# A minibinder for a phenylalanine loop on a capsid protein

A phenylalanine sits in a loop of our target, a capsid protein, with an aspartate on one side and a leucine on the other. This loop and the neighboring strands form the site for a helical minibinder of 68 residues.

The target sequence: MTNDFQIQLLRFINDLKLPITARIDFLTHDEDLVIFTLPGGKVDKTFMDGTQEVRLPYQFAIKTKDNEKGNRVLWMINEALSQFNLDIPSGNGSYQFLSMTLSKPFLEGVDEQGFYVYLLQIEAHLEIGGNS

The starting binder: DERDGLTEEEARALPEAIRRYMQANGQRDAELATELSFIYAMGPAYYEKRGMTPEQARQLVEEFLAAN

Predicted structure:
């Protein structure tokens, strides 16, 4: 059973009705908002029945010529994912959502064409394999 | 388009090479693909503040494309 967290995260983000639609990919040469997986996921704990608690890193990146939009979109995402009662449940039972750790949005840079790139890193805390 | 960056052919080839690399290696070895994706998307705005020269960036892209 494939862990579907990335797909459920994408759906949650696109339900926020942001002024741009997110994709699971990396940035291109045009305006874009993407979610992609960062390296360095880790296992916090393994239980005797094979259940694991894991921390999986993801990154949001927005590229746009509209500086205010780029910053605002990532703060809207940060705010939505910082909710006290946040729950991003699996659609196929492959994980249980525990919590989310977030960084603050920051400006990575501005390219020569005038595109601003803002980044937001998150870490999803999930339980995998707990129903056996 | 030649701001010490990629040739048109490299710019066309790099995204698909990154996608193939990620499919084959998954998250386990994604650090290189992440760096290349930002070199692709941001050019000097990304790599110069990380201490990489345009020549080093181009070399990294060319070596990646030759291997992938």
């Amino acid at each position: 059973m494939t862990n579907d967290f990335q797909i459920q995260l994408l759906r949650f983000i696109n339900d926020l009705k942001l002024p741009i639609t997110a994709r699971i990919d990396f940035l291109t040469h045009d305006e874009d908002l993407v979610i992609f997986t960062l390296p360095g996921g880790k296992v916090d704990k393994t239980f005797m029945d094979g259940t694991q608690e894991v921390r999986l890193p993801y990154q949001f990146a927005i590229k746009t010529k509209d500086n205010e939009k780029g910053n605002r979109v990532l703060w809207m995402i940060n705010e939505a994912l910082s909710q006290f009662n946040l729950d991003i449940p699996s659609g196929n039972g492959s994980y249980q959502f525990l919590s989310m750790t977030l960084s603050k949005p920051f400006l990575e840079g501005v390219d020569e064409q005038g595109f601003y790139v803002y980044l937001l890193q998150i870490e999803a805390h999930l339980e995998i394999g707990g129903n056996s | 388009d030649e701001r010490d960056g990629l040739t048109e052919e490299e710019a066309r080839a790099l995204p698909e090479a990154i996608r193939r690399y990620m499919q084959a290696n998954g998250q386990r070895d994604a650090e290189l693909a992440t760096e290349l994706s930002f070199i692709y998307a941001m050019g000097p705005a990304y790599y110069e503040k990380r201490g990489m020269t345009p020549e080093q960036a181009r070399q990294l892209v060319e070596e990646f494309l030759a291997a992938n």

The structures and binding outcomes that follow all come from computation, and none has been measured. Each mutant is compared with the parent sequence, meaning the best design up to that point.

At the outset, the binder's helices 1 and 2 meet at the target's Phe26. Helix 2 continues across the target's Phe36 and Leu119, and a later binder loop reaches Glu108.

## Helix 1 and the Phe26 loop

The first mutant changes the binder's Met22 to Arg, which is predicted to destabilize the complex. Met22, in helix 1, has no regular partner on the target, so no lost contact explains the result. The mutant has no reliable binding position, and the parent sequence stays.

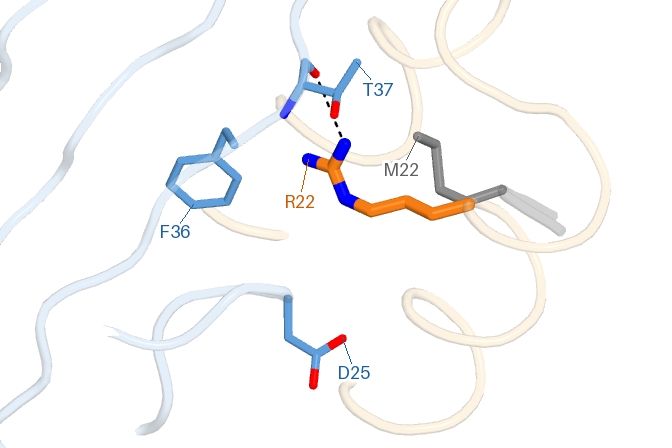
Met22 to Arg near the target's Asp25, Phe36 and Thr37, with the old side chain gray, the new one orange and target residues blue. Throughout, dashed lines are the polar contacts of just the one model drawn; the text follows the consensus of the predictions, so the two can differ.

Arg19 to Val, Ala30 to Asp and Tyr46 to Arg together are also expected to destabilize the complex. The binder's Arg19 forms a salt bridge with the target's Asp25 and leans on Phe26, whereas Ala30 and Tyr46 only graze the target. Valine cannot make that bridge, a plausible cost, but the mutant's placement is too uncertain to check. It is dropped.

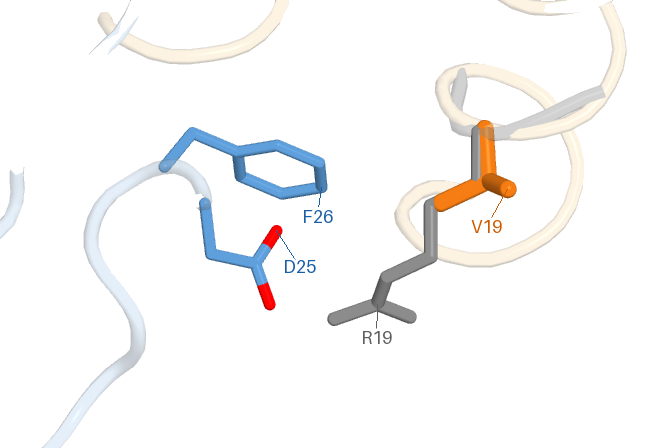
Arg19 to Val, overlaid on the parent's pose, with the target's Asp25 and Phe26.

## Helix 2 and the target's strands

Thr34 to Ile is predicted to stabilize the complex. The threonine, in the binder's helix 2, touches only the target's Phe36, while isoleucine also reaches Leu38 and Pro39. Replacing a hydroxyl with more hydrocarbon probably suits this nonpolar patch. Farther along, the binder's Ala45 gains contact with the target's Asp111. This mutant becomes the parent sequence.

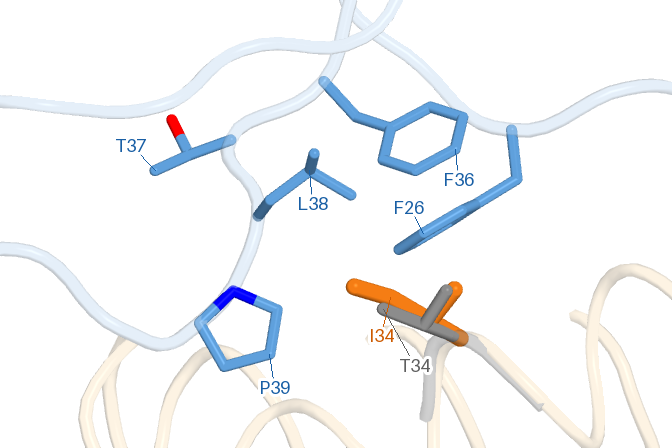
Thr34 to Ile among the target's Phe26, Phe36, Leu38 and Pro39.

Combining Arg19 to Lys, Pro44 to Leu and Arg50 to Asn gives a large predicted destabilization. The binder's Arg19 and Arg50 pair with the target's Asp25 and Glu108, respectively, and Pro44 has no lasting contact. Lysine keeps the positive charge with a shorter reach, while asparagine removes it. Either could matter, but no dependable pose emerges to separate them, and the parent is kept.

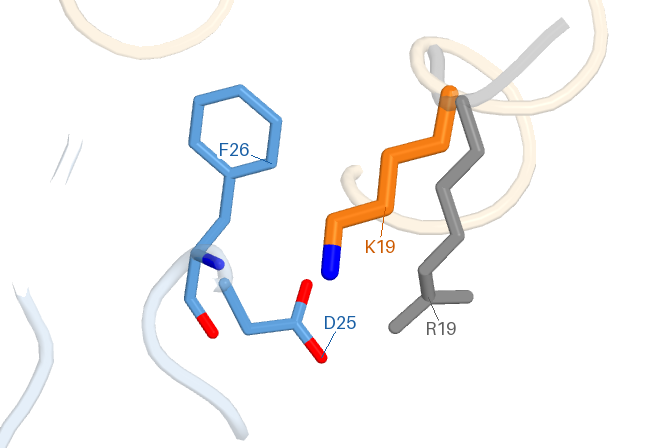
Arg19 to Lys, overlaid on the parent's pose, beside the target's Asp25 and Phe26.

With Ile34 to Gln, Phe38 to Met and Arg50 to Asn, the modelled complex is strongly destabilized. In the parent, the binder's Ile34 and Phe38 both cover the target's Phe36, and Phe38 extends to Leu119. A polar amide and a flexible chain may cover that surface poorly, and the charge facing Glu108 is gone too. The mutant cannot be placed with confidence and is discarded.

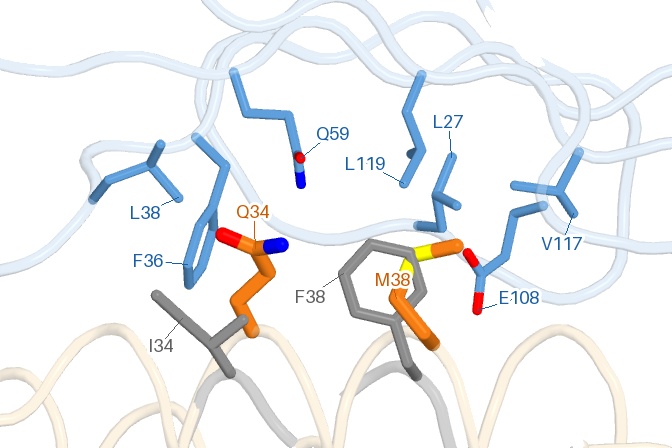
Ile34 to Gln and Phe38 to Met, with the target's Leu27, Phe36, Leu38 and Leu119.

## The loop into helix 2

Changing the binder's Gln27 to Pro stabilizes the predicted complex, and the mutation is carried forward. Both residues rest against the target's Thr37, so the contacts do not explain the gain. Proline restricts the backbone and may help hold this loop in a suitable shape.

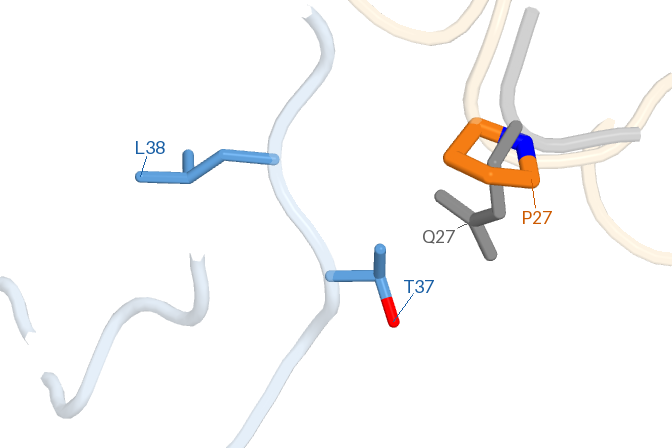
Gln27 to Pro next to the target's Thr37 and Leu38.

Next come Asp4 to Asn, Met22 to Arg and Arg28 to Glu, jointly predicted to stabilize the complex. Where the binder's Arg28 only brushed the target's Pro39, Glu28 settles against it and hydrogen bonds to the backbone of Gly40 and Gly41. A carboxylate is a natural partner for backbone NH groups.

The binder's Asn4 makes only glancing contacts, but neighboring Arg3 gains a hydrogen bond to the target's His29 backbone. Arg22 lies against Phe26, as Met22 does in this parent. Since Arg22 fared worse alone in the starting design, either its context matters or its companions outweigh it. All three enter the parent sequence.

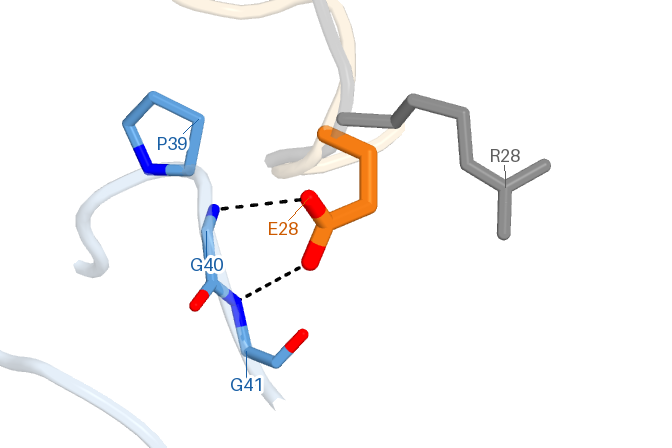
Arg28 to Glu beside the target's Pro39, Gly40 and Gly41.

A mutant carrying Glu31 to Ile, Ile34 to His, Tyr40 to Phe and Lys49 to Glu is predicted to destabilize the complex severely. The binder's Glu31 normally touches the target's Pro39, and Tyr40 lies along Thr28 and His29. Histidine brings polarity to the patch around the target's Phe36, and Glu49 replaces Glu108's salt-bridge partner with a like charge. Both are suspects, though the pose is unresolved. None of the four is kept.

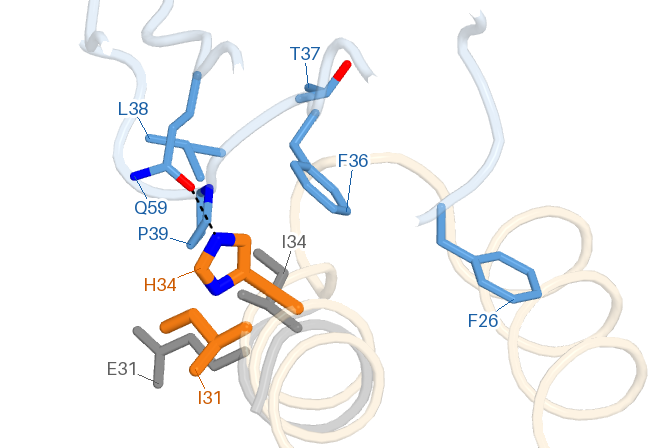
Ile34 to His and Glu31 to Ile near the target's Phe26, Phe36, Leu38 and Pro39.

## The binder's N-terminus

Asp1 to Pro leaves the predicted stability essentially unchanged. Neither residue holds on to the target from this end of the binder, and the parent sequence keeps its aspartate.

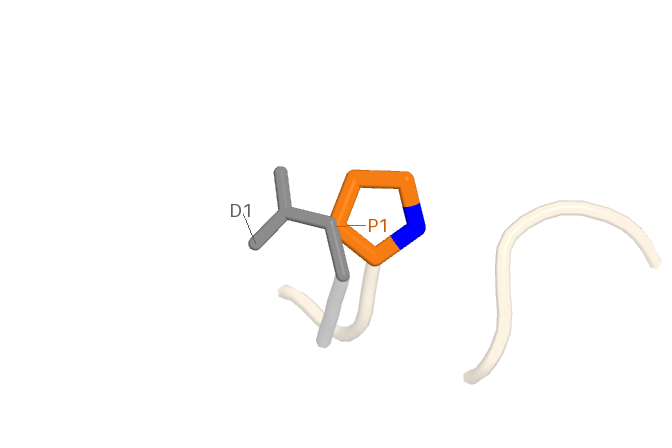
Asp1 to Pro, with no target residue near enough to be drawn.

Arg3 to Glu, Asn4 to Gly, Glu31 to Tyr and Ser37 to Ala bring a steep drop in predicted stability. In the parent, the binder's Arg3 touches the target's His29 and Gln113, and Ser37 touches Phe26. Glutamate might relieve Arg3's repulsion with the target's Lys63, but it could forfeit the hydrogen bond to His29, and glycine may loosen the tail. With no trustworthy pose, these remain guesses. The parent stands.

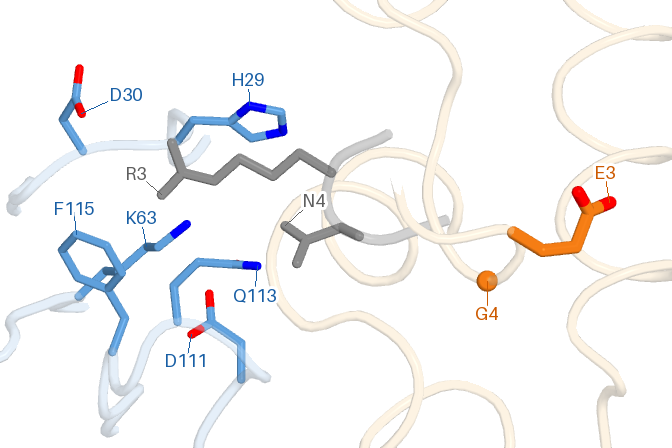
Arg3 to Glu and Asn4 to Gly, overlaid on the parent's pose, near the target's His29, Lys63, Asp111 and Gln113.

## Around the target's Phe26 and Leu27

Asp1 to Pro, Ile18 to Leu and Ser37 to Asn are together predicted to stabilize the complex. The binder's Pro1 still has no partner, and Leu18 takes over the isoleucine's contact with the target's Phe26. Asn37 keeps the serine's contact with Phe26 and also reaches the target's Leu27, hydrogen bonding to its backbone. An amide is well suited to that role, although no mutant isolates it.

The binder's Arg22 now meets the target's Asp25 and the Thr37 backbone, and Phe38 reaches Leu27. Some contacts fade, including the Arg19 salt bridge to Asp25. This is the new parent sequence.

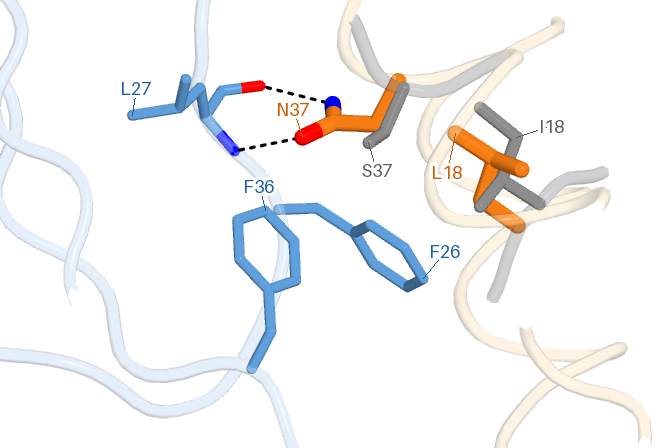
Ser37 to Asn and Ile18 to Leu around the target's Phe26, Leu27 and Phe36.

The complex is predicted to be far less stable with Pro27 to Asn, Glu31 to Asn, Ala33 to Gln and Asn37 to Phe. Phenylalanine cannot supply Asn37's side-chain hydrogen bonding, and the binder's positions 33 and 37 both gain bulk beside the target's Phe26. Crowding is possible, as is a floppier loop without proline, but the binding position is unclear. The mutant is set aside.

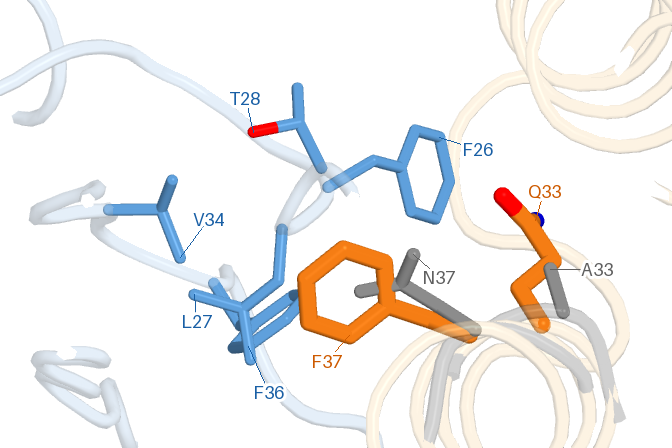
Asn37 to Phe and Ala33 to Gln, overlaid on the parent's pose, with the target's Phe26, Leu27 and Phe36.

Arg19 to Tyr, Pro27 to Ala, Asn37 to Asp and Tyr40 to Val likewise destabilize the modelled complex heavily. Unlike asparagine, the binder's Asp37 cannot donate a side-chain hydrogen bond to the target's Leu27 backbone. Valine also offers far less surface than Tyr40 to the target's Thr28 and His29. No convincing pose tests these explanations, and the parent is unchanged.

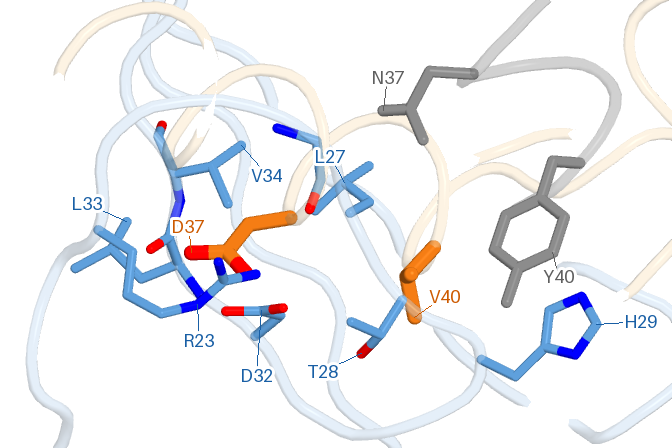
Asn37 to Asp and Tyr40 to Val, overlaid on the parent's pose, along the target's Phe26, Leu27, Thr28 and His29.

## From His29 across to Phe36

For Glu2 to Pro, Ala11 to Glu, Gln23 to Arg and Glu48 to Ala, the prediction is a more stable complex. The binder's Glu2 had no fixed partner, but Pro2 nestles against the target's His29 and Asp111. Glu11 hydrogen bonds to His29, which alanine only skimmed. The binder's positions 23 and 48 stay out of contact.

The whole tail rearranges. Pro1 meets the target's His29 and hydrogen bonds through its backbone to Gln113, while Arg3 leaves His29 for a backbone hydrogen bond to Glu112. A stiffer tail may help, enough perhaps to offset Arg22's lost bond to the target's Thr37. All four mutations join the parent sequence.

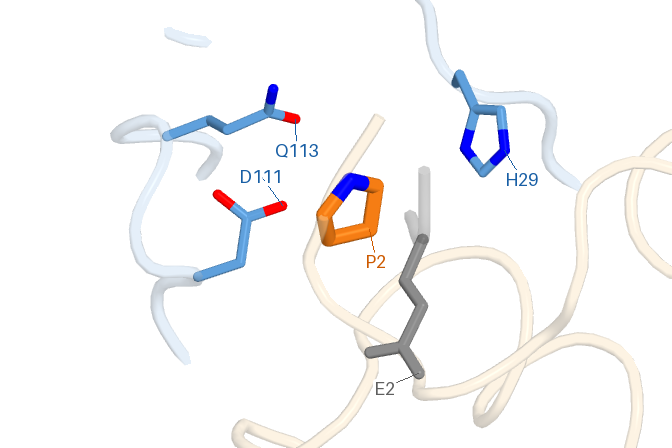
Glu2 to Pro, with the old binder overlaid on the new pose, beside the target's His29, Asp111 and Gln113.

Pro2 to Glu, Arg22 to Glu, Pro27 to Trp and Lys49 to Arg are predicted to destabilize the complex sharply. The binder's Glu2 lets go of the target, and Glu22 loses the salt bridge to the target's Asp25. Arg49 keeps a hydrogen bond to the Glu108 backbone but not the salt bridge. Trp27 adds contact with the target's Phe26 and Phe36, apparently too little to compensate. The parent is retained.

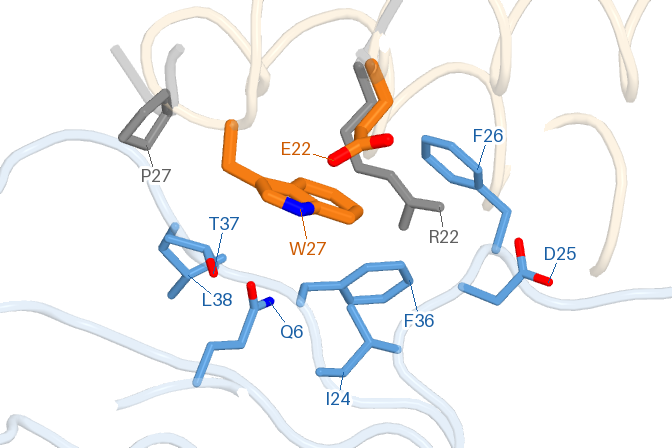
Pro27 to Trp and Arg22 to Glu near the target's Asp25, Phe26, Phe36 and Thr37.

On its own, Leu18 to Ala causes a large predicted destabilization. The binder's Ala18 still touches the target's Phe26, but a methyl group presumably covers much less of the ring and may support helix 1 less well. The N-terminal prolines also lose contact with the target's His29. Leucine stays.

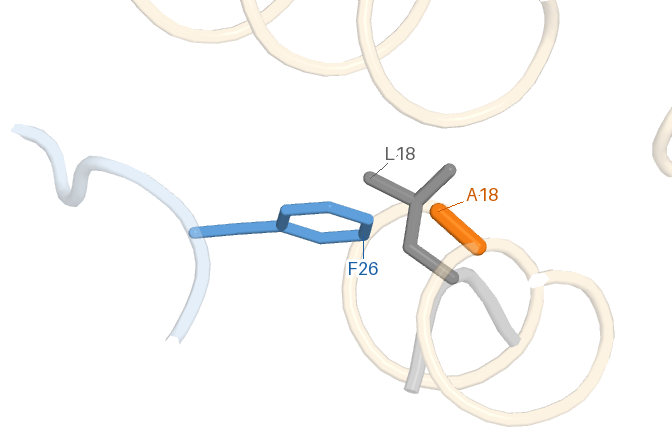
Leu18 to Ala facing the target's Phe26.

Pro2 to Phe, Ala33 to Leu and Ile34 to Val are expected to destabilize the complex. The binder's Leu33 and Val34 keep their contacts with the target's Phe26 and Phe36, respectively. Phe2, however, finds no stable partner, and the tail's hydrogen bonds to the target's Glu112 and Gln113 disappear. The tail is a likely cause, though the helix mutations may contribute. These changes are not adopted.

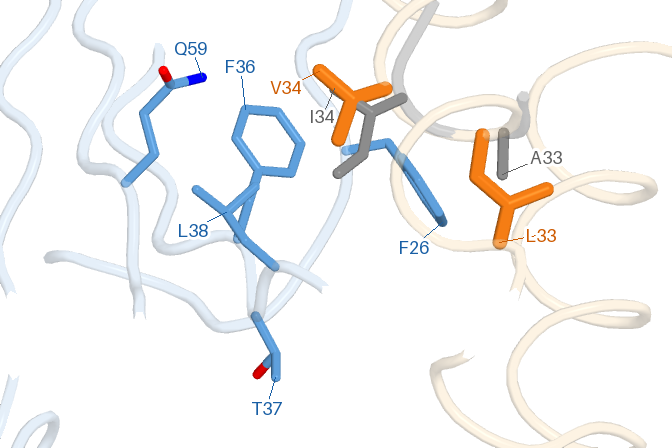
Ile34 to Val and Ala33 to Leu near the target's Phe26, Phe36 and Leu38.

## What the target wants

The best design is the parent sequence established by Glu2 to Pro and its three companion mutations. Its complex is predicted to be far more stable than the starting one, with a confidently modelled interface.

The final binder: PPRNGLTEEEERALPEALRRYRRANGPEDAELAIELNFIYAMGPAYYAKRGMTPEQARQLVEEFLAAN

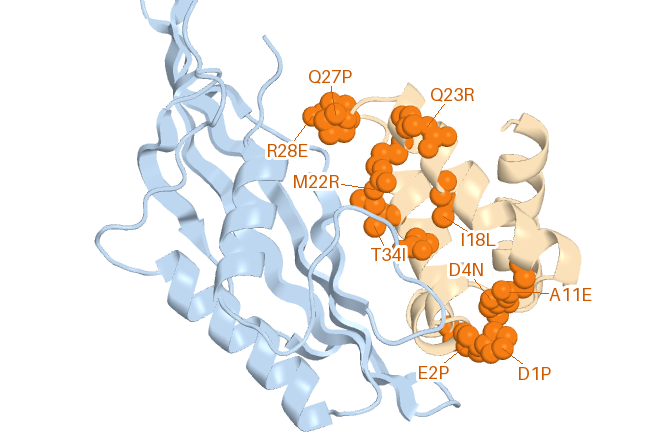
The final complex, with the target pale blue, the binder pale orange and side chains that differ from the start as orange spheres.

The predictions favor nonpolar cover for the target's aromatic rings. The binder's Leu18 meets Phe26, while Ile34 and Phe38 cover Phe36, and Met42 lies against Val117. Single mutations support a sizeable side chain at 18, isoleucine over threonine at 34, and proline over glutamine at 27, beside the target's Thr37.

Polar preferences are less certain because they come from combined mutants. The favored binder has arginines at 19 and 22 for the target's Asp25, whose bridge to Arg19 reappears in the final model, and Lys49 and Arg50 for Glu108. Its Glu28 and Asn37 hydrogen bond to the target's backbone at Gly40 and Leu27. Pro1, Pro2, Glu11 and Tyr40 surround the target's His29.

The clearest thing to avoid is shrinking the binder's Leu18 to alanine. More tentatively, the predictions disfavor polar residues at 34, bulk or negative charge at 37, acids facing the target's Asp25 or Glu108, and replacing the prolines at 2 and 27.